# Designing a minibinder for recombination protein NinG

The target is recombination protein NinG from Betaproteobacteria: MFLFFGCVTCSLETIPQLTKRAQTAFNAYIRLRDKYLPYISCGNPLPDRPNGYDAGHYRSVGSAPNLRFNENNCHVQCKHCNNYLSGNHVQYRIGLISRIGQSAVEDLESDNEPKHYTKDDLRDLEKYYKKKRASYDREI

The starting binder is: EQEYDERLMRKFRKNLKRLLKYAKSKKDKKEVRKEGTKLYFLIVFGKLSKKEKKQAIKEFKKVVKKAKKGKGSPKKLLAKNVKKLKKKVK

Computed backbone of the complex, before any changes:
Amino acid sequence: MFLFFGCVTCSLETIPQLTKRAQTAFNAYIRLRDKYLPYISCGNPLPDRPNGYDAGHYRSVGSAPNLRFNENNCHVQCKHCNNYLSGNHVQYRIGLISRIGQSAVEDLESDNEPKHYTKDDLRDLEKYYKKKRASYDREI
Amino acid sequence: EQEYDERLMRKFRKNLKRLLKYAKSKKDKKEVRKEGTKLYFLIVFGKLSKKEKKQAIKEFKKVVKKAKKGKGSPKKLLAKNVKKLKKKVK
Repeated sequence: MFLFFGCVTCSLETIPQLTKRAQTAFNAYIRLRDKYLPYISCGNPLPDRPNGYDAGHYRSVGSAPNLRFNENNCHVQCKHCNNYLSGNHVQYRIGLISRIGQSAVEDLESDNEPKHYTKDDLRDLEKYYKKKRASYDREI
Repeated sequence: EQEYDERLMRKFRKNLKRLLKYAKSKKDKKEVRKEGTKLYFLIVFGKLSKKEKKQAIKEFKKVVKKAKKGKGSPKKLLAKNVKKLKKKVK
């Protein structure tokens, strides 16, 4: 019989499930942040359709899992650039320098410090980015 | 110095959001976003000083105010502003 601190469903949630939830919340924040900027790689204007654009990582989650939730590592990218050239990395870098500066881009490229997320870390990330998105929506 | 200025870019986003409210059709909104993208690249890549970037954002705010008052279409007002800034950049 479980004590009062957790529900049964919370105990059964897996790291992959919680990572997906946190990633969804993080990506929703990125889409809102970048809504009125051009696409990071191609520079074309975003469509007016709600959720007609996706967040793309500069350093992929596969190659740099430590940067999965790094806000400087993720920007709205058109689906063609994201699918066609593995994120169109050269053009992404040019756009990224214009948005975060050369020094910050170099910091991203050299940051390989391992990060380990507990289930509670991932729950906190989901809550954090849901709140950050709501706050940003009111501010803008 | 072509560093991203987060504070100025927040003001840019705010002005574009507000200007889009006065674009009545989907076509007009698309045209405003196209002109807004031109303005963005002039501010970011146009070799402007920090002072000139601040002034460009202030001029954008004036475009929003004119559109609010009905003194012209948002696209035409913004395009005029972009054209003026283009001349100053080169």

Every structure and binding outcome here is a computed prediction, and none has been measured.

## Q2P and F41N

Is the Q2P, F41N variant predicted to bind better than the starting design, worse, or the same? Better, and it becomes the baseline, the design that new changes build on.

Binder position 2, in a loop, has no lasting target contact as glutamine or proline. On helix 2, F41 lies against the target's P38 and G43, while the smaller, polar N41 has no steady partner. The contacts do not explain the gain.

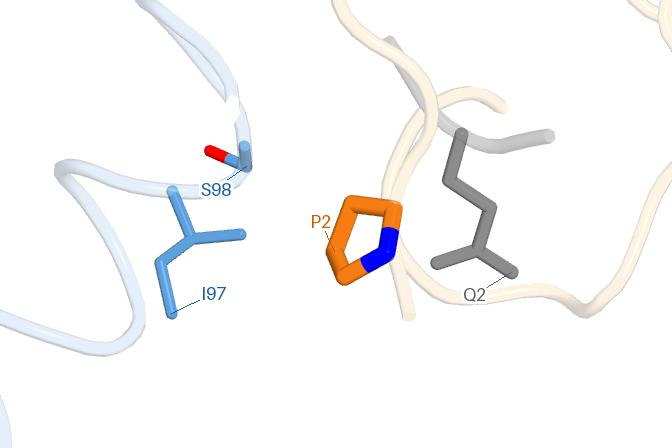
Q2P near target I97 and S98, with the old side chain gray, the new one orange and target residues blue. These views use one predicted model apiece and draw its polar contacts as dashes; the discussion ignores those that don't recur across predictions.

## F12Q, K14M, L16F and K29A

After F12Q, K14M, L16F and K29A, is the binder expected to attach better? No, less well, so the baseline stays.

On helix 1, Q12 loses the phenylalanine's contact with target L37, M14 gives up a faint touch on target E139, and F16 still meets target Y36. On helix 2, A29 only grazes target D48, which lysine rested against. Binder R13 and Y40 also lose hydrogen bonds. Thinner cover over L37 and D48 may contribute to the loss.

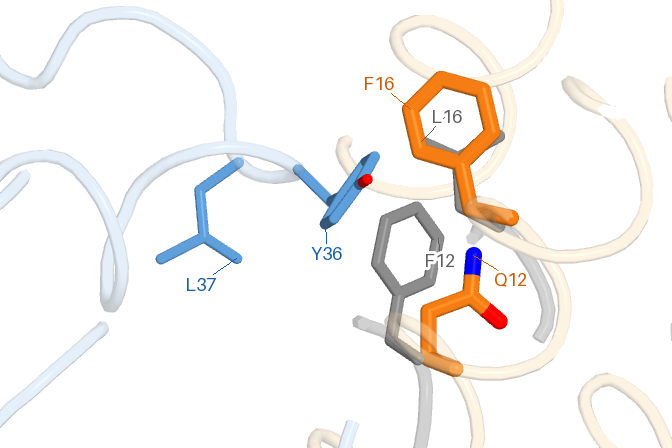
L16F and F12Q beside target Y36 and L37.

## F12I, R13Y, R33L and N41Q

Do F12I, R13Y, R33L and N41Q raise predicted binding? They don't; they lower it sharply and are dropped.

The binder adopts a different pose. I12 leaves target L37, Y13 lies on target Y36, L37 and P38 without arginine's hydrogen bond, and Q41 hydrogen-bonds to target S98. Binder R33 had a salt bridge to target D48 and a hydrogen bond to the target's K35 backbone. Leucine can form neither and sits against target P45, so a polar anchor is probably lost.

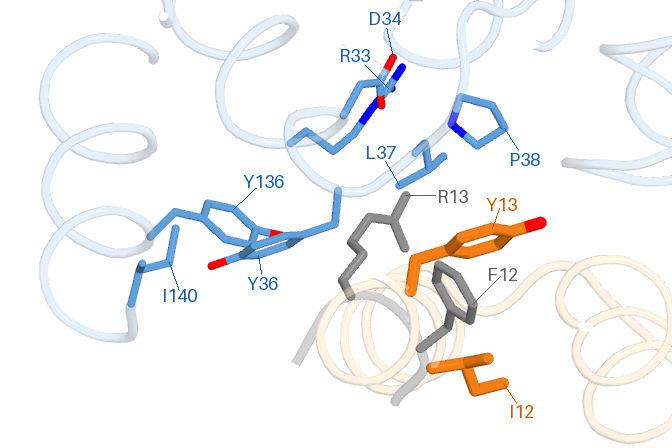
R13Y and F12I near target R33, Y36, L37, P38 and I140.

## F12H, L16P, K17H and Y40F

How does the F12H, L16P, K17H, Y40F variant compare with the baseline? It is predicted to bind far worse and is set aside.

The binder has no reliable placement, so only the old contacts offer clues. Its F12, L16 and K17 cover target L37, Y36 and I140. Proline tends to break a helix, and F40 lacks the hydroxyl with which tyrosine can hydrogen-bond to target R99. Any of the four could matter.

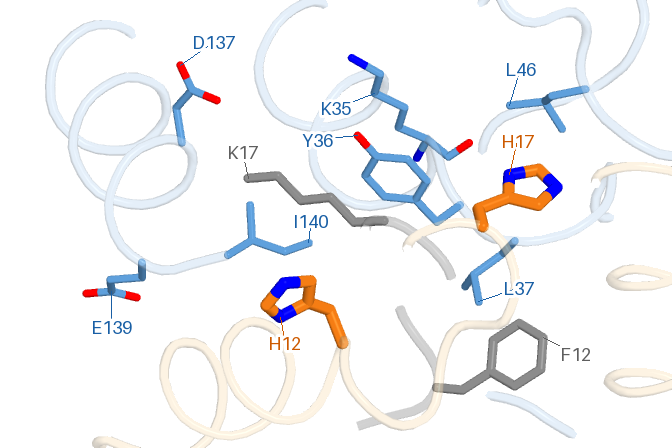
K17H and F12H near target Y36, L37 and I140, with the variant laid onto the earlier design's pose.

## F12D, L16W, R33Y and K34I

Does the binder attach better with F12D, L16W, R33Y and K34I? No, it is expected to attach far less well, and none is kept.

Its position on the target is uncertain. D12 puts a charge where phenylalanine met the nonpolar target L37, and W16 adds bulk by target Y36. Y33 cannot make a salt bridge with target D48, a likelier cost than replacing K34, which only brushed target P45.

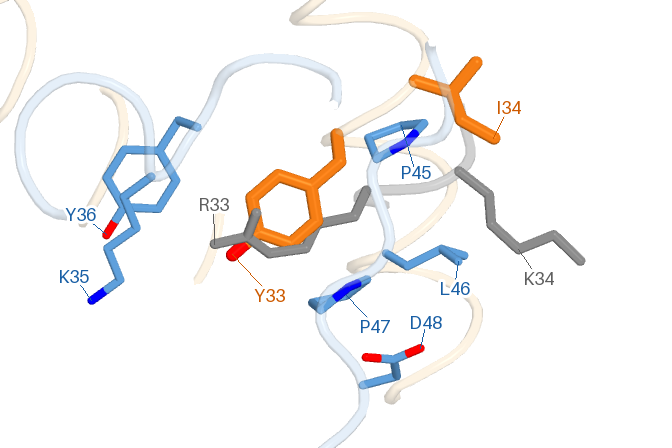
R33Y and K34I beside target K35, P45 and D48.

## K14R and T37A

Do K14R and T37A raise binding? In the prediction they do, and both enter the baseline.

R14 skims target E139, just as lysine did. On helix 2, T37 touched target P38 and P45, and the smaller A37 keeps only P45. Binder N41 now hydrogen-bonds to the target's G43 backbone. Alanine favors helices and may let this one settle against the target loop, though neither change is tested alone.

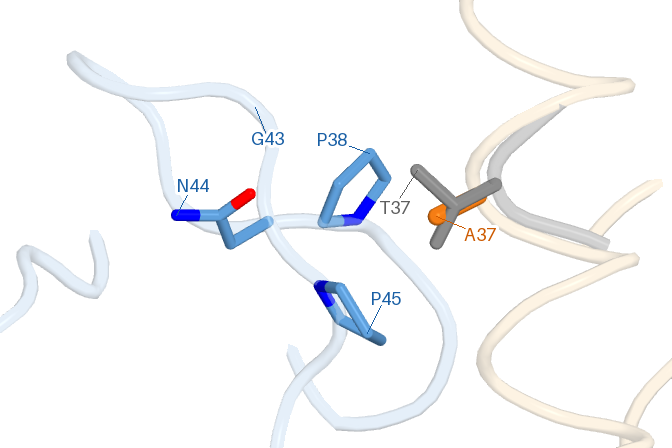
T37A beside target P38, G43, N44 and P45.

## P2V, R13E, L16I and R33L

Is the P2V, R13E, L16I, R33L variant better, worse or the same for predicted binding? Far worse, so the baseline stands.

V2 touches target S98, whereas the baseline's proline meets I97. E13 keeps target Y36 and Y136 but loses L37 and a hydrogen bond to the target's R33 backbone, while I16 stays on Y36. Binder L33 trades target K35, P47 and D48 for Y36, and binder K29 also leaves D48. A few new contacts elsewhere apparently cannot make up for this.

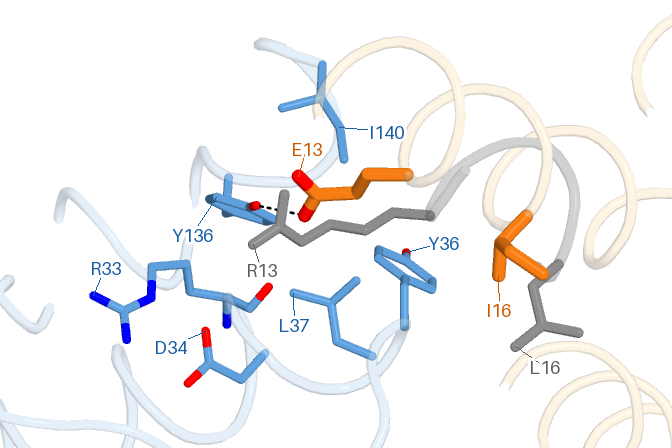
R13E and L16I near target R33, Y36, L37 and Y136.

## E1Q, K29T, R33H and K34W

After E1Q, K29T, R33H and K34W, does the modelled binder attach better? No, far less well, and the changes are discarded.

No dependable arrangement emerges. In the baseline, binder E1 touches target Q102 and K34 grazes target P45, while K29 and R33 both reach target D48. Threonine and a mostly neutral histidine are shorter and remove the positive charge facing that aspartate, a plausible cause.

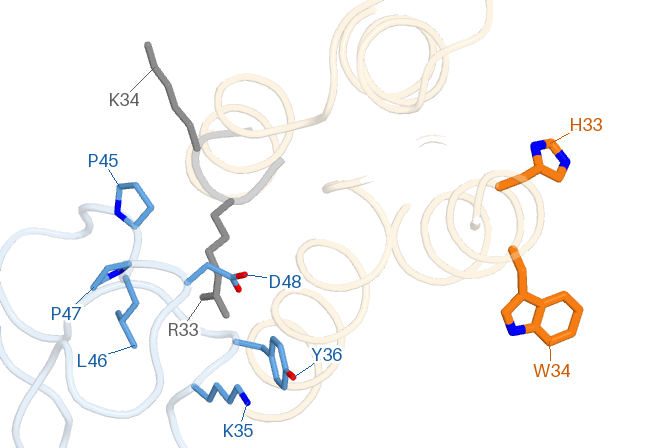
R33H and K34W near target K35, P45, P47 and D48, with the variant laid onto the earlier design's pose.

## R13V, K17Y, R33L and V44H

Do R13V, K17Y, R33L and V44H improve computed binding? They don't; it falls steeply, and the baseline is unchanged.

The binder cannot be placed with confidence. Valine cannot form the side-chain hydrogen bonds of binder R13, and Y17 replaces a lysine that lies along target Y36 and hydrogen-bonds to the target's I140 backbone. V44 only brushed target S98. Losing binder R33 is again a suspect.

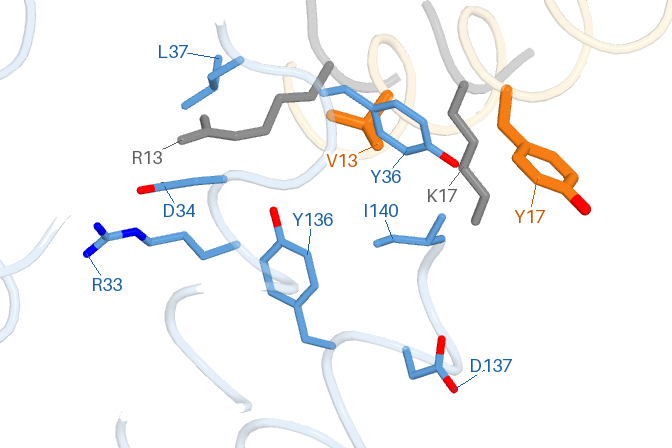
R13V and K17Y near target Y36, L37, Y136 and I140.

## Y4H and V44T

Where does the Y4H, V44T variant stand against the baseline? Its predicted binding is about the same, and it is not adopted.

On helix 1, H4 keeps tyrosine's contacts with target R99 and I100, reaches G101, and hydrogen-bonds to the I100 and G101 backbone. T44 grazes target S98 like the similarly sized valine. The added bonds bring no clear gain, perhaps because water satisfies those groups equally well.

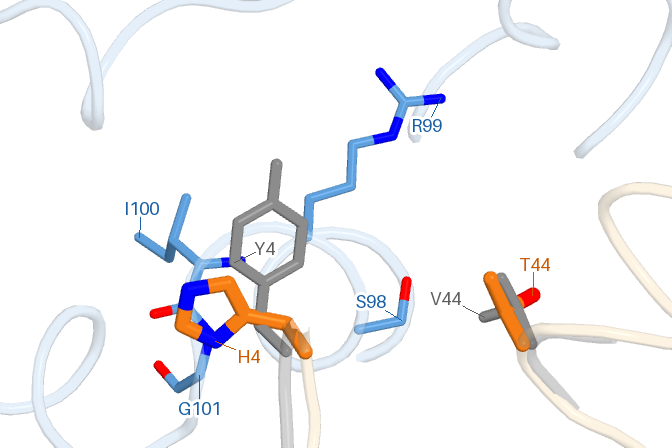
Y4H and V44T beside target S98, R99, I100 and G101.

## R13D, R14N, K17I and Y40E

With R13D, R14N, K17I and Y40E, is the binder expected to attach better? No, far less well, so these go no further.

The complex is too uncertain to show new contacts. Three positive charges disappear from helix 1, which faces the target's Y36 and its E139 and I140 tail. E40 also puts a carboxylate where an aromatic ring covered target L37 and P38, probably a poor match for that nonpolar surface.

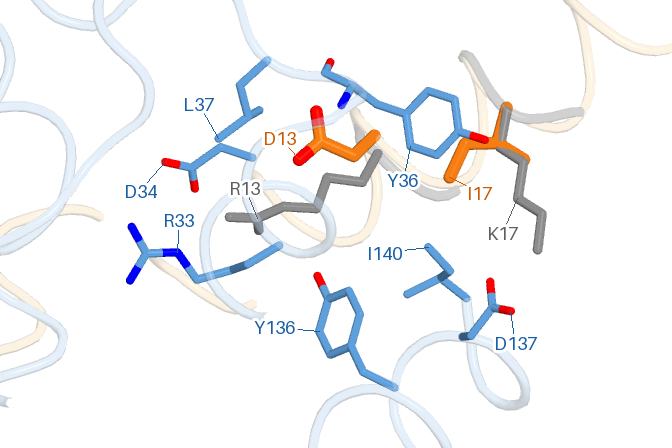
R13D and K17I near target Y36, L37 and I140, with the variant laid onto the earlier design's pose.

## Y40M and N41L

Do Y40M and N41L raise predicted binding? They don't; they lower it greatly and are left behind.

The binder again lacks a trustworthy position. Methionine offers neither tyrosine's flat ring for target L37 and P38 nor its hydrogen bond to target R99. Leucine cannot copy asparagine's side-chain bond to the target's G43 backbone. These helix 2 neighbors seem important, though their shares cannot be separated.

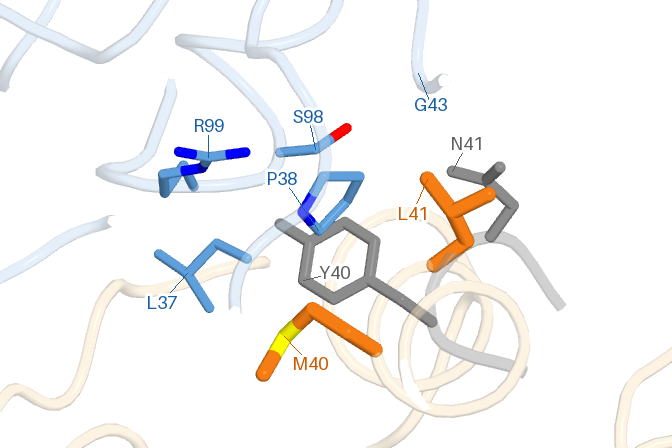
Y40M and N41L near target L37, P38, G43 and R99.

## Y4H, R13I, L16T and K29R

Is the Y4H, R13I, L16T, K29R variant predicted to be better, worse or the same? Better, and all four join the baseline.

I13 keeps contact with target Y36 and L37. It gives up arginine's hydrogen bonds but also removes a positive charge close to the target's R33. Binder R29 adds a salt bridge with target D48, T16 stays on Y36, and H4 has no steady contact here.

Better charge matching is a reasonable inference. Removing R13 is not enough by itself, however, since the earlier variants that do so fare badly, each also losing binder R33 or Y40.

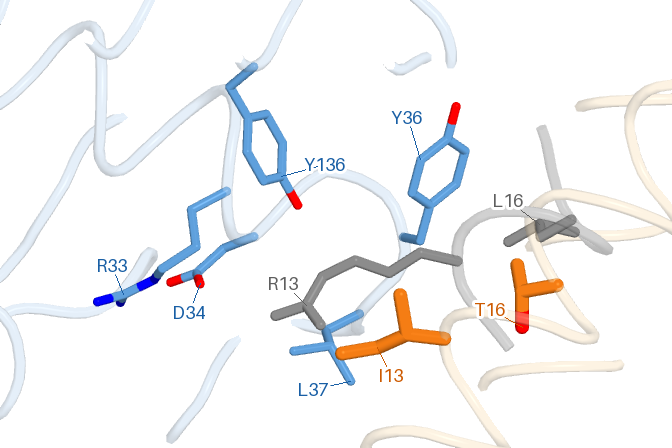
R13I and L16T beside target R33, Y36 and L37.

## E6L and Y40W

Does the binder attach better after E6L and Y40W? No, the prediction is about as before, and the baseline stays.

On helix 1, L6 loses glutamate's contact with target I100. W40 still covers target L37 and P38 but drops the hydrogen bond to target R99, whose backbone binder H4 now bonds to. A large ring may matter more at position 40 than that particular bond.

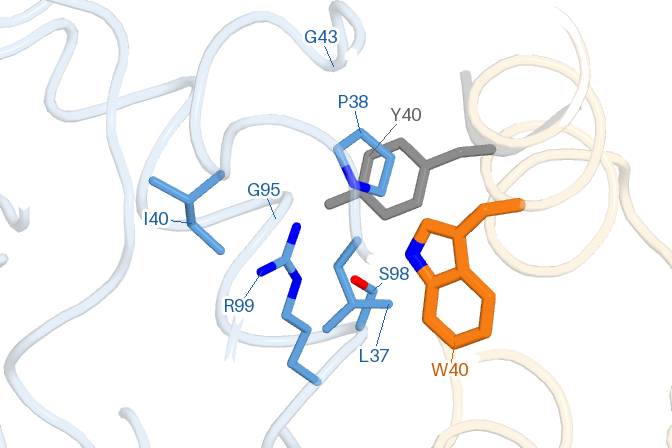
Y40W near target L37, P38, S98 and R99.

## R7E and V44T

Do R7E and V44T raise binding? They don't; predicted binding is flat, and neither is retained.

Binder position 7 has no steady target contact with either charge, which may explain why the reversal is tolerated. V44 rests on target I94 and S98 in this baseline, while the more polar T44 only skims S98. New contacts from binder H4 and M9 may offset that.

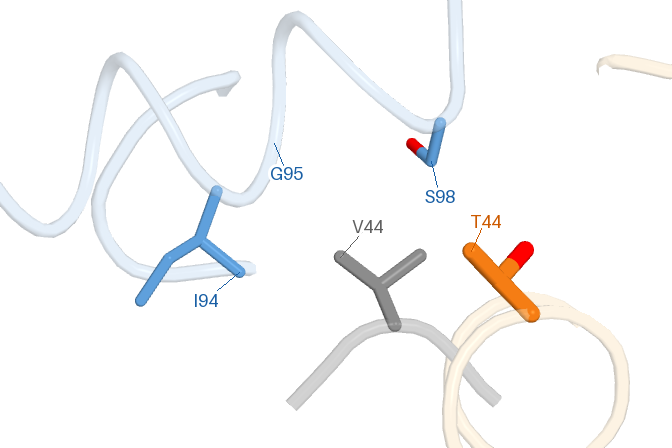
V44T beside target I94, G95 and S98.

## E6P, F12L, L20A and K34D

How does the E6P, F12L, L20A, K34D variant rate for predicted binding? Far worse than the baseline, so it is dropped.

The pose shifts. On helix 1, P6, L12 and A20 lose target I100, L37 and Y36 respectively, while D34 on helix 2 settles against target P45. Binder R29 loses its salt bridge to target D48, and binder R33 its bond to the K35 backbone. Smaller side chains and a helix-disrupting proline may unseat even these unchanged residues.

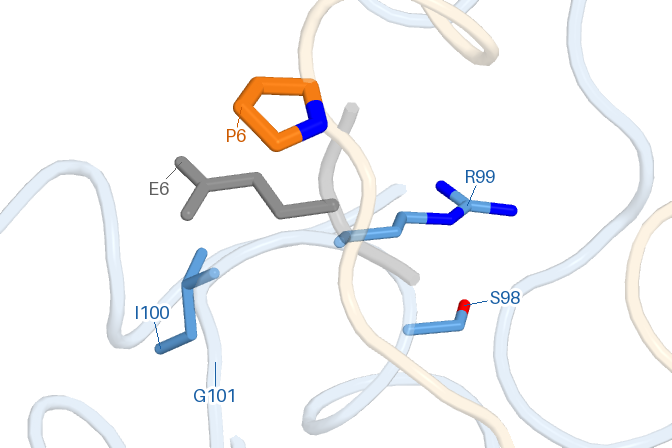
E6P near target S98, R99, I100 and G101.

## E6Y, F12E, I13F and F45A

After E6Y, F12E, I13F and F45A, is the binder expected to attach better? No, far less well, and the baseline holds.

Here too the binder moves. Y6 leaves target I100 and grazes target R33, while E12 only brushes target Y36 and L37. The bulkier F13 spreads across target L32, K35, Y36 and Y136 but loses L37. A45 gives up phenylalanine's contacts with target Q91 and I94. Weaker nonpolar cover of L37 and I94 probably contributes.

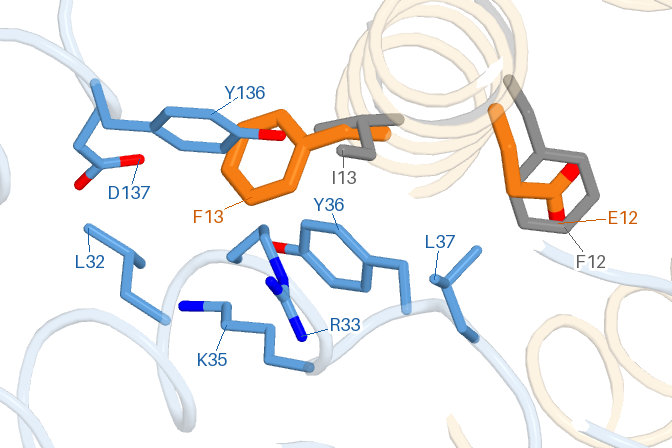
I13F and F12E near target L32, K35, Y36, L37 and Y136, with the old binder laid onto the new pose.

## K21E and V44T

Do K21E and V44T raise computed binding? They don't; it stays about level, and they are not carried forward.

Neither lysine nor glutamate at binder position 21 holds a target contact. T44 keeps target S98 but loses I94. All three variants with V44T come out about even, suggesting that this spot accepts a small branched side chain, polar or not.

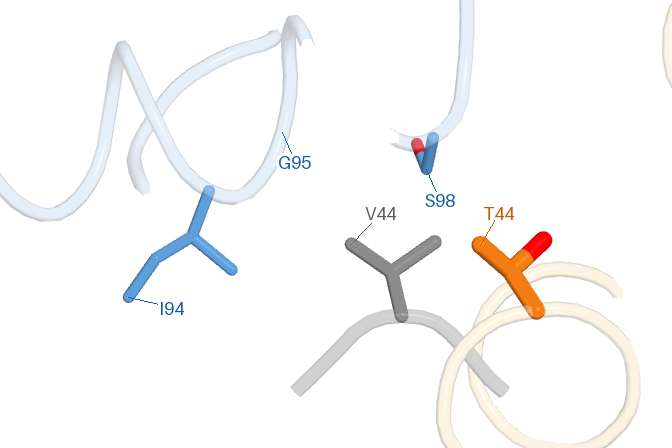
V44T near target I94, G95 and S98.

## What does NinG want from a binder?

The best design carries Q2P, Y4H, R13I, K14R, L16T, K29R, T37A and F41N. It has a confidently modelled interface and is predicted to bind far better than the start.

Its sequence is: EPEHDERLMRKFIRNTKRLLKYAKSKKDRKEVRKEGAKLYNLIVFGKLSKKEKKQAIKEFKKVVKKAKKGKGSPKKLLAKNVKKLKKKVK

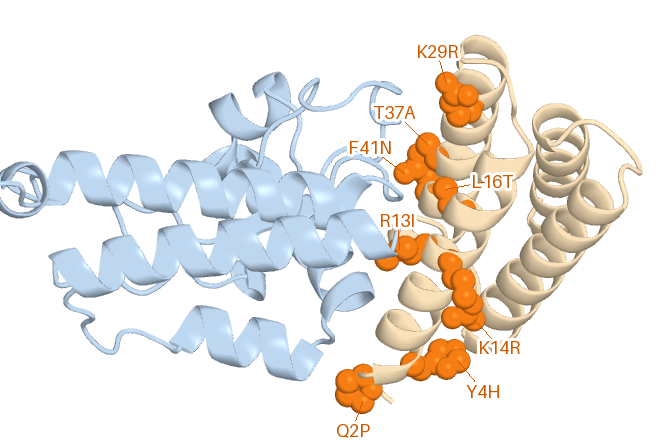
The whole final complex, with the target pale blue, the binder pale orange and side chains that differ from the start as orange spheres.

Because the changes come in groups, the lessons for single positions are inferences. The predictions favor a mostly nonpolar helix 1 surface over target Y36 and L37, formed by binder F12, I13, T16, L20 and the long side chain of K17. On helix 2, they favor arginines at 29 and 33 facing target D48, with binder R33 also bonding to the target's K35 backbone.

Along the target's P38 to P45 loop, they favor a small A37, tyrosine or tryptophan at 40, and a polar N41 by target G43. Binder V44 and F45 cover the target helix bearing Q91, I94 and S98. Threonine is tolerated at 44, as are charge reversals at 7 and 21, which make no steady contact.

The predictions argue against replacing binder F12, K17 or R33, since every variant that does so fares worse. They also disfavor prolines within helix 1, acidic side chains against target L37, and giving up the large ring at position 40.